# Side-chain substitutions in a minibinder against a DUF302 protein

The binder covers a largely nonpolar surface of a DUF302 domain-containing protein from Flavobacteriaceae, where several strands are bordered by helices and loops. It is a 93-residue minibinder that meets this surface mainly through its first and third helices. All structures and binding changes described here are computed, and none has been confirmed by measurement.

Target sequence: MERKNPAKKKGMKNQNYTESQHTAFCISQRYGSQPFSEILDNIKGALKRREFDILFELNLKDYLKNHLKDMPSQVILSVCNPETAFSALSKDPQTGIFLPCSVTVKEIEQGNIKVSIEDTGITWSPSKELTQIARKTTETLKGILPEAEQPGMKL

Starting binder: DRDRDRDRDDADEEEEGGEDAAELDEILRMLARVLLELFEAIDKNELNAPTLRKFIRRLKNILEFADDGGDEFDGLKQFVRAQIAKLERLLNN

This is the structural model for those sequences.
């Protein structure tokens, strides 16, 4: 069981970053150089460039600010790549219930924005036939993380 | 048949259904609160079987209210169904 990623395989100059976290359900990255709205816009652009549709978006602050004073911004995006969805459904129609995946953007505190992507290799619980599709979906989603502060960055 | 069960009013809930925009807003507010609490439980590593059952029940209630809605509820329903399925998998291994 791998617990602690070997941190920082590279000497990054941006030492305001916390390392990427890989929990049981998601992969997260923190950002300190852009405001929340810029990170959110960059993430949406990165998703669009990877052919993801945003099927559902919920801004938690819009609905809860009257009950929770000083609530930080938090947005949940439910996204789906239609070609990936078609491929998964063609192999296993029961997969449809798991197909949308989540990307969240959360202000932890001023100047500290966290983006989290769902690890579909875990959350889809894929059969052997679907394992590669689920892993590829996670790898494609991971590609949005470098673009959160630098749109169009290719890594 | 009188085993102290509560009265149930299986009345005629087929009134003209409220306005869809106001109903959607209420459902989204309910969902926003559940998701805020769920994500906080995840961050604090507090997901256990009783907690999972509680979130699943709350999401199922939201889905029930949304099932009356038209096409504008489709994205919400799909999202909620996906969350329920994923949480049930965690509960059942």
């Amino acid at each position: 069981m791998e617990r602690k990623n070997p941190a920082k395989k590279k000497g990054m100059k941006n030492q305001n970053y916390t390392e990427s976290q890989h929990t049981a359900f998601c992969i997260s990255q923190r950002y300190g150089s852009q405001p929340f709205s810029e990170i959110l816009d960059n993430i949406k652009g990165a998703l669009k460039r990877r052919e993801f549709d945003i099927l559902f978006e919920l801004n938690l602050k819009d609905y809860l600010k009257n009950h929770l004073k000083d609530m930080p911004s938090q947005v949940i995006l439910s996204v789906c790549n239609p070609e990936t969805a078609f491929s998964a459904l063609s192999k296993d129609p029961q997969t449809g219930i798991f197909l949308p995946c989540s990307v969240t953007v959360k202000e932890i505190e001023q100047g500290n924005i966290k983006v989290s992507i769902e690890d579909t290799g875990i959350t889809w619980s894929p059969s052997k036939e679907l394992t590669q599709i689920a892993r590829k979906t996670t790898e494609t989603l991971k590609g949005i993380l470098p673009e959160a502060e630098q749109p169009g960055m290719k890594l | 048949d009188r085993d102290r069960d509560r009265d149930r009013d299986d009345a005629d809930e087929e009134e003209e259904g409220g306005e869809d925009a106001a109903e959607l807003d209420e459902i989204l507010r309910m969902l926003a609160r559940v998701l805020l609490e769920l994500f906080e439980a995840i961050d604090k590593n507090e997901l256990n079987a009783p907690t999972l059952r509680k979130f699943i029940r709350r999401l199922k209630n939201i889905l029930e209210f949304a099932d009356d809605g038209g096409d504008e509820f489709d994205g919400l329903k799909q999202f909620v169904r996906a969350q329920i399925a994923k949480l049930e998998r965690l509960l059942n291994n």

Each candidate is built on and compared with the template, the best design so far. Substitutions always refer to the binder.

Candidate 1. The grip of the Leu35Tyr + Leu76Met + Lys86Pro variant on the target is predicted to loosen. Tyr35 keeps target Ile76 and adds Leu60, while Met76 still meets target Phe56. Lys86, however, had formed a salt bridge with target Glu118 and hydrogen bonds to the backbone of Phe98 and Pro100. Proline offers neither and only rests against target Thr123. It may also distort helix 3, making it the likeliest cause.

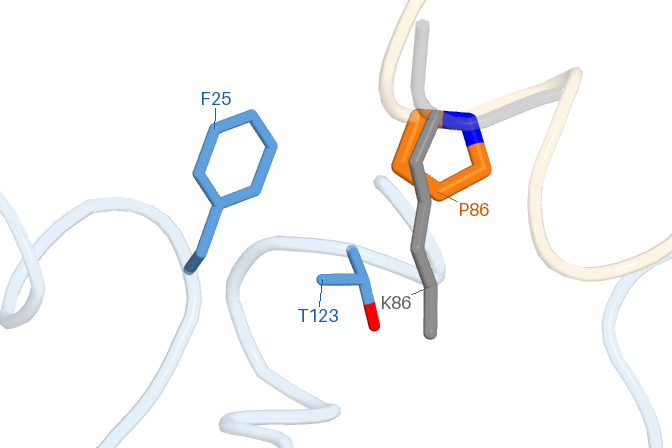
Lys86Pro near target Phe25 and Thr123, with the old binder laid onto the new pose; close-ups show old side chains in gray, new ones in orange and target residues in blue. Only one of the repeated predictions is pictured each time, with dashes for its possible hydrogen bonds; the text goes by what most predictions agree on, which may be fewer bonds.

Candidate 2. Predicted binding by the Leu36Ala + Phe79Glu + Lys86Tyr variant falls far behind that of the template. No reliable complex emerges, so only the old contacts can guide us. Leu36 covered target Leu60, Leu64 and Met71, and Phe79 lay on target Phe56, Ile76 and Ser78. Shrinking one, charging the other and removing the Lys86 salt bridge plausibly undermines both helices at once.

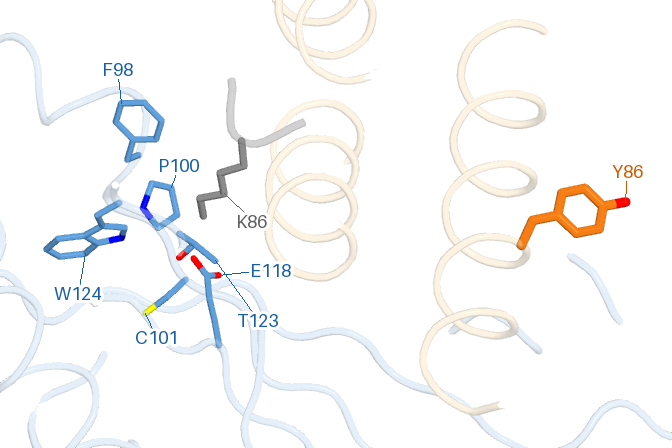
Lys86Tyr laid onto the template's pose, with target Phe98, Pro100, Glu118 and Trp124.

Candidate 3. With the template as the baseline, Leu28Val + Arg33His + Phe79Met lowers computed affinity. Leu28 spanned target Phe56, Leu58 and Tyr63, but the shorter valine reaches only Tyr63. Met79 keeps target Phe56 and Ser78 while losing Ile76. His33 settles against target Leu64, which apparently does not make up for the thinner hydrophobic packing.

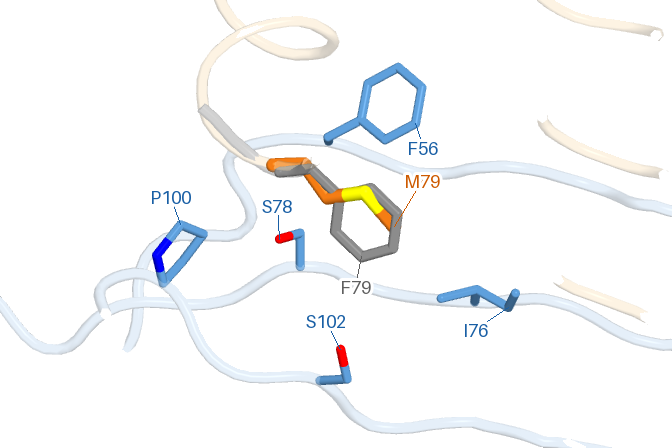
Phe79Met beside target Phe56, Ile76 and Ser78.

Candidate 4. Carrying Leu28Val + Ala85Leu + Arg89Asp, the binder is expected to be weaker than the template. Val28 again reaches only target Tyr63. Ala85 sat against target Ile97 and Phe98, yet the larger leucine finds no stable partner. Arg89 lay along target Phe98 and hydrogen-bonded to Ser125, whereas the short aspartate only grazes the Thr123 to Pro126 stretch. Binder Lys86 also loses Phe98, suggesting that this end of helix 3 sits less well.

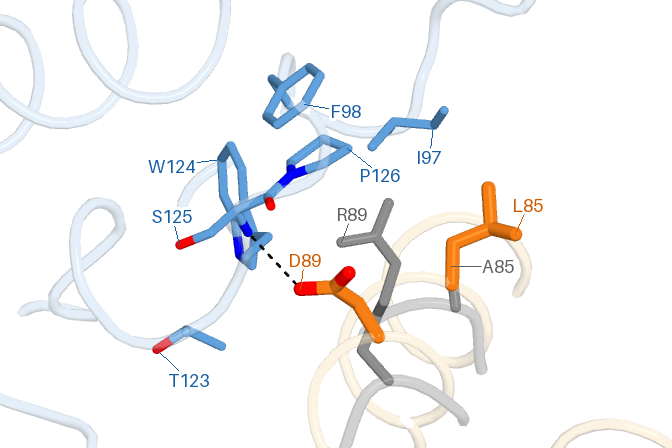
Arg89Asp and Ala85Leu near target Ile97, Phe98, Trp124 and Ser125.

Candidate 5. As I read the prediction, Arg6Ser + Gln78Arg + Ala82Ser is a gain for binding. Position 6 has no lasting target contact in either form, and Arg78 only brushes target Leu55 and Pro100, where glutamine had leaned on Pro100. Ala82 also rested on Pro100, but Ser82 instead hydrogen-bonds to the backbone of target Ile97. A small hydroxyl meeting exposed backbone is an attractive explanation, though it is not tested alone. All three substitutions enter the template.

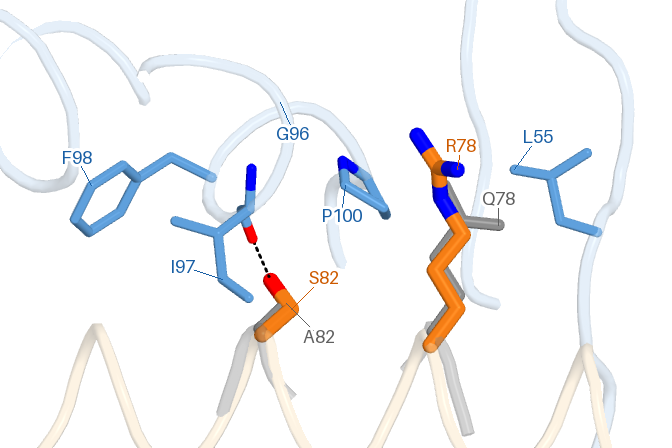
Ala82Ser and Gln78Arg beside target Leu55, Ile97 and Pro100.

Candidate 6. The modelled grip of the Asp25Tyr + Leu36Thr + Arg78His variant loosens sharply. Tyr25 improves on aspartate's light contact with target Tyr63, and His78 remains peripheral. Thr36, shorter and more polar than leucine, scarcely reaches target Leu60, Leu64 and Met71, and binder Leu31 loses target Phe56. The uncovered helical patch probably costs more than the tyrosine supplies.

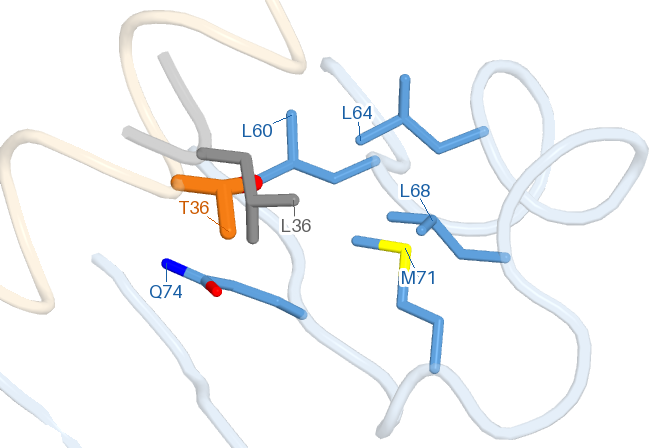
Leu36Thr facing target Leu60, Leu64 and Met71.

Candidate 7. Binding by the Leu35Val + Ile42Gln + Phe79Leu variant is computed to trail the template's by a wide margin. Val35 still meets target Ile76, but Gln42 gives up isoleucine's packing on target Phe25. Leu79 keeps target Phe56 and picks up Pro100 while leaving Ile76 and Ser78. Being hydrophobic may not be enough at position 79, since neither leucine nor methionine covers what the phenyl ring does.

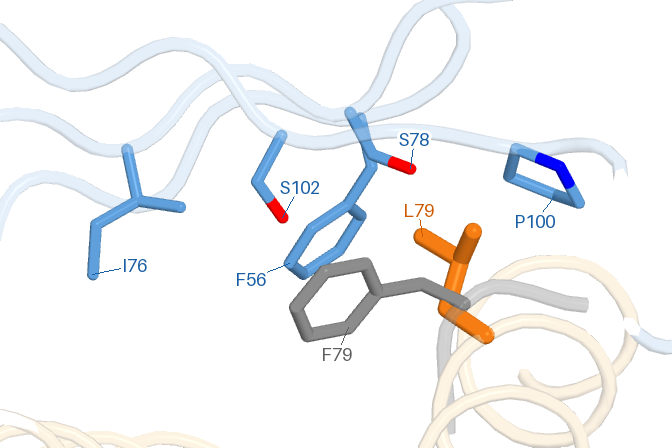
Phe79Leu among target Phe56, Ile76, Ser78 and Pro100.

Candidate 8. Relative to the template, Ala32Ile + Phe79Ala + Leu90Gln greatly lowers predicted affinity. The binder cannot be placed with confidence. In the template, Ala32 fits against target Leu60 and Leu64, where a branched side chain could crowd the helix. Meanwhile, Ala79 removes the ring from the target's strands, and Gln90 puts a polar group where leucine met target Phe25. Any of these could contribute.

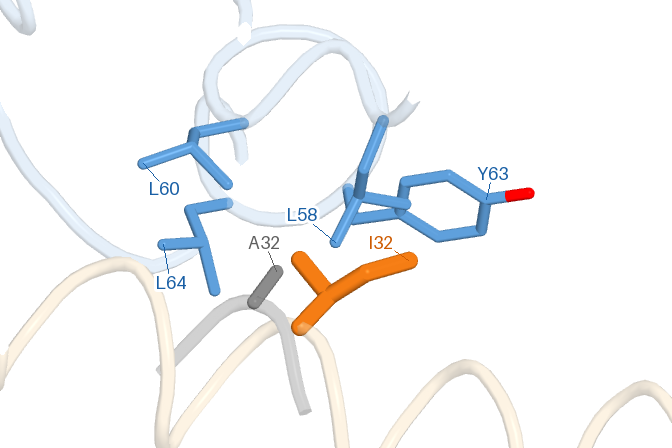
Ala32Ile laid onto the template's pose, with target Leu58, Leu60, Tyr63 and Leu64.

Candidate 9. Carrying Arg33Lys + Arg78Lys + Arg81Lys, the binder is predicted to perform much like the template. Lys33 skims target Leu64 as arginine did, Lys81 preserves the packing on target Ile97, and Lys78 drops contacts that were already faint. These edge positions seem not to need arginine specifically. The template is unchanged.

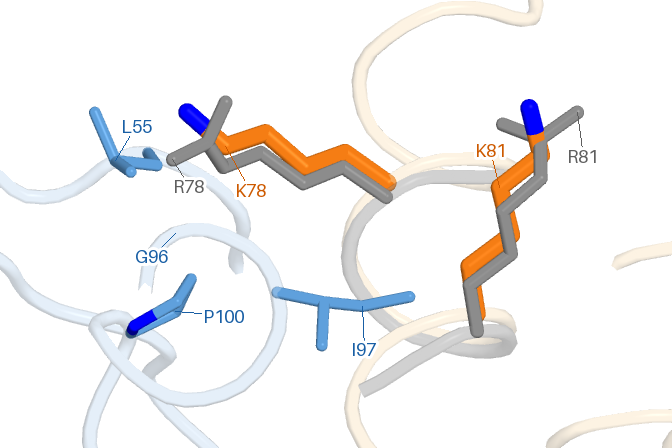
Arg81Lys and Arg78Lys near target Leu55, Ile97 and Pro100.

Candidate 10. By my reading of the model, Ala32Leu + Phe79Tyr + Lys86Leu is a heavy loss for binding. No trustworthy arrangement is found. Leucine adds bulk where Ala32 met target Leu60 and Leu64, and tyrosine brings a hydroxyl into the mostly nonpolar site of Phe79. Leu86 can neither pair with target Glu118 nor donate a side-chain hydrogen bond. Their shares of the loss cannot be separated.

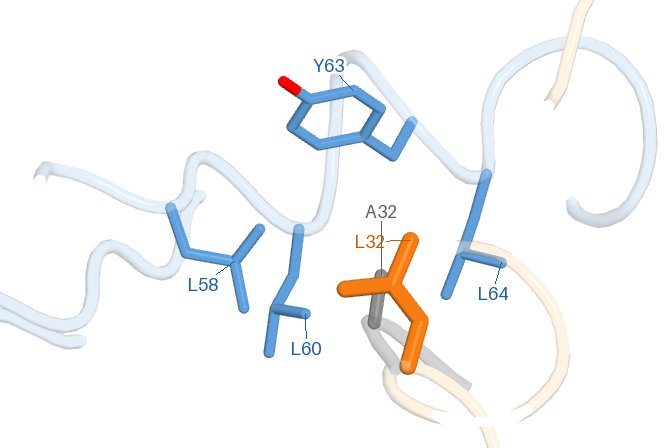
Ala32Leu with target Leu58, Leu60, Tyr63 and Leu64.

Candidate 11. The hold of the Leu31Phe + Leu47Met + Gln83His variant is expected to weaken greatly. His83 retains glutamine's hydrogen bond to target Ser102. Phe31, however, loses leucine's contacts with target Phe56 and Leu58, and Met47, in a binder loop, leaves target Phe25. Binder Ala32 and Leu35 also lose packing, so the bulky ring may be displacing helix 1.

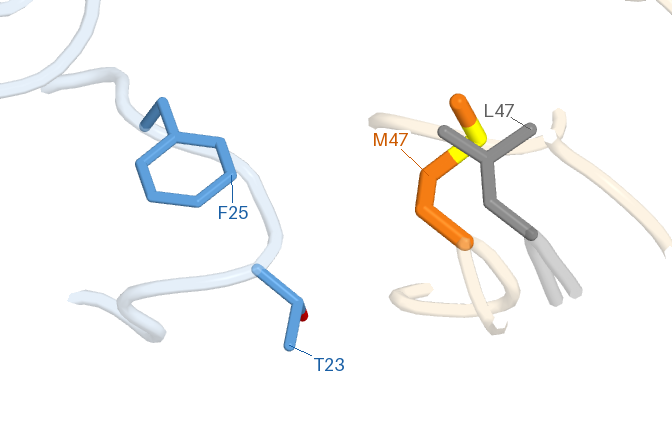
Leu47Met near target Thr23 and Phe25.

Candidate 12. Modelled binding by the Arg33Gln + Leu47Ile + Arg78Met variant resembles that of the template. Gln33 stays marginal near target Leu64 and Leu68, and Ile47 keeps leucine's contact with target Phe25. Met78 lies more fully against target Leu55 and Pro100 than arginine did, without net benefit. An added contact at the rim need not improve a design, and these substitutions are not kept.

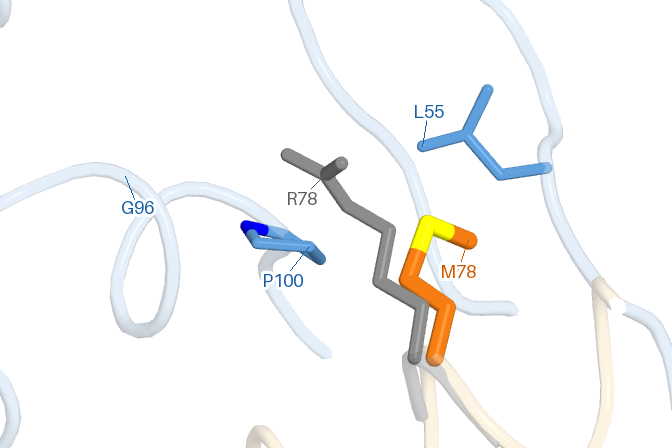
Arg78Met beside target Leu55, Gly96 and Pro100.

Candidate 13. Against the template, Asp43Ser + Leu76Asp + Phe79Tyr cuts computed affinity steeply. Ser43 forfeits aspartate's salt bridges with target Lys106 and Lys114. Asp76 still touches target Phe56, but now presents a charge to a nonpolar ring. Tyr79 gains a hydrogen bond to target Ser102 while losing Ile76. The new bond appears too little to offset the lost charge pairing and poorer packing.

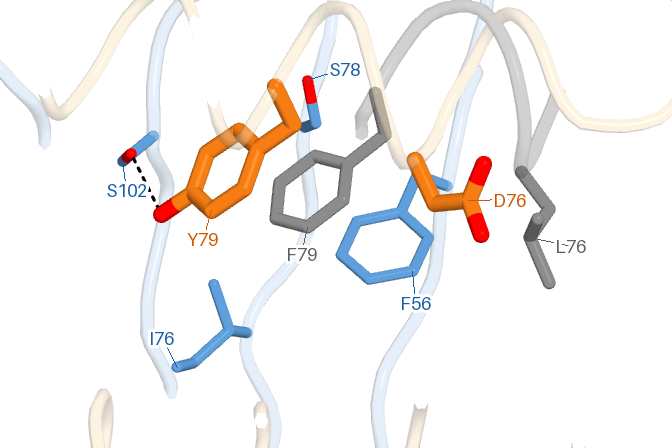
Phe79Tyr and Leu76Asp with target Phe56, Ile76, Ser78 and Ser102.

Candidate 14. Carrying Leu35Lys + Ala85Val + Lys86Met, the binder is expected to be far weaker than the template. The modelled placement is too uncertain to give new contacts. Lys35 would bring a charge to where leucine met target Ile76, and Val85 would add bulk beside target Ile97 and Phe98. Met86 approximates lysine's length but lacks the amino group that paired with target Glu118.

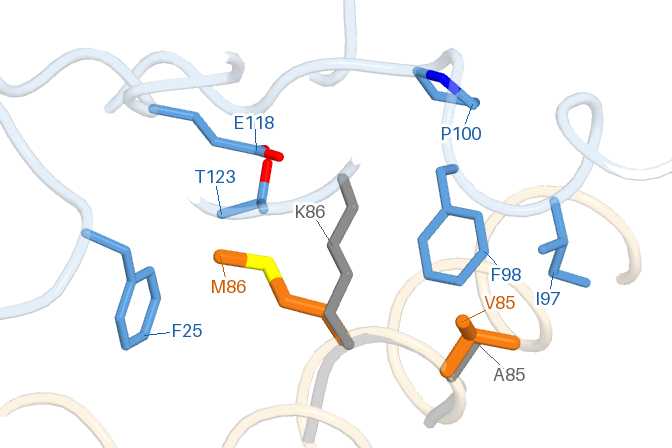
Lys86Met and Ala85Val laid onto the template's pose, with target Ile97, Phe98, Pro100 and Glu118.

Candidate 15. On the computed evidence, I count Glu40Arg + Leu76Phe + Ala85Gln as a large loss for binding. Glu40 formed a salt bridge with target Lys106, and arginine, which makes no lasting contact, may be repelled there. Phe76 keeps leucine's partner, target Phe56. Gln85 retains target Ile97 but loses Phe98, consistent with a site that suits a small residue.

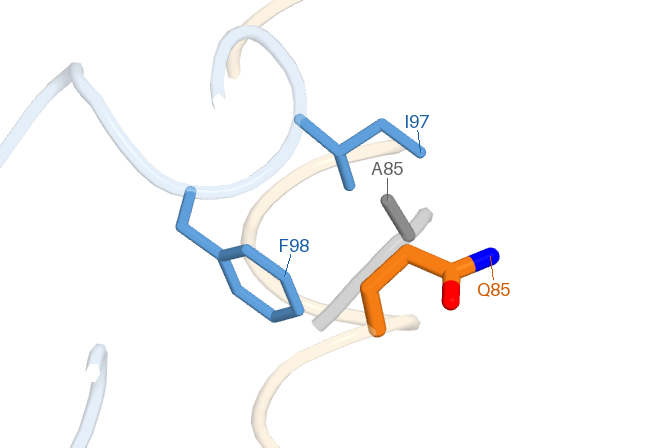
Ala85Gln beside target Ile97 and Phe98.

Candidate 16. The grip of the Arg8Lys + Leu35Met + Phe39Tyr variant is predicted to tighten. Position 8 has no persistent target contact before or after. Met35 meets target Ile76 as leucine did, and Tyr39 keeps phenylalanine's partners, target Ile76 and Thr104. The unchanged contacts do not explain the gain. Flexible methionine or the slightly larger ring may fit the strands better, but neither is tested alone. All three substitutions are carried forward.

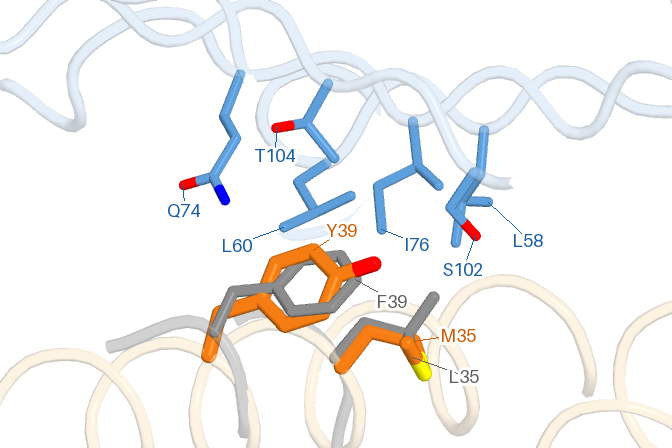
Phe39Tyr and Leu35Met near target Leu60, Gln74, Ile76 and Thr104.

The best design overall is candidate 16, which carries Arg6Ser + Arg8Lys + Leu35Met + Phe39Tyr + Gln78Arg + Ala82Ser. It is predicted to bind better than the starting binder, and its interface is modelled with confidence.

Final binder: DRDRDSDKDDADEEEEGGEDAAELDEILRMLARVMLELYEAIDKNELNAPTLRKFIRRLKNILEFADDGGDEFDGLKRFVRSQIAKLERLLNN

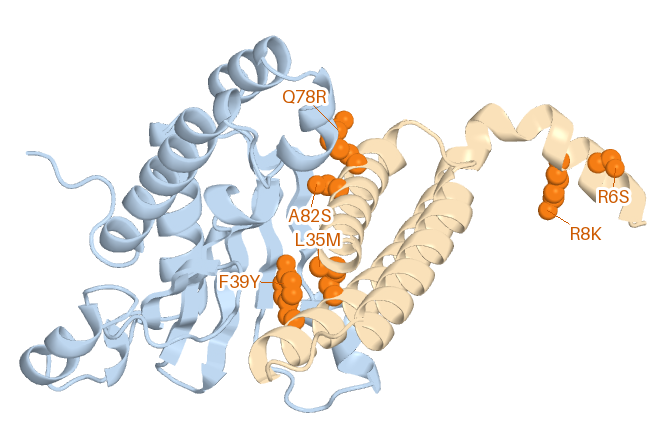
The whole final complex, with the target in pale blue, the binder in pale orange and side chains that differ from the start as orange spheres.

Because substitutions come in threes, lessons about single positions are inferences. The predictions favor a closely fitted hydrophobic center. Binder Leu28, Leu31 and Leu76 surround target Phe56, Leu36 covers target Leu60, Leu64 and Met71, and Met35 and Tyr39 lie on target Ile76. Phe79 spans target Phe56, Ile76 and Ser78, and every candidate replacing it fares worse. Target Phe25 is well served by binder Leu90 and by leucine or isoleucine at 47.

Around this center, the predictions favor alanine at binder positions 32 and 85, serine at 82 to reach the backbone of target Ile97, and Arg89 along target Phe98. They also favor complementary charges, with binder Lys86 facing target Glu118 and acidic residues at 40 and 43 near target Lys106 and Lys114. Positions 33 and 78 appear more permissive. The changes to avoid are shortening the central hydrophobic side chains, placing charges among them, enlarging the two alanines and breaking the salt bridges.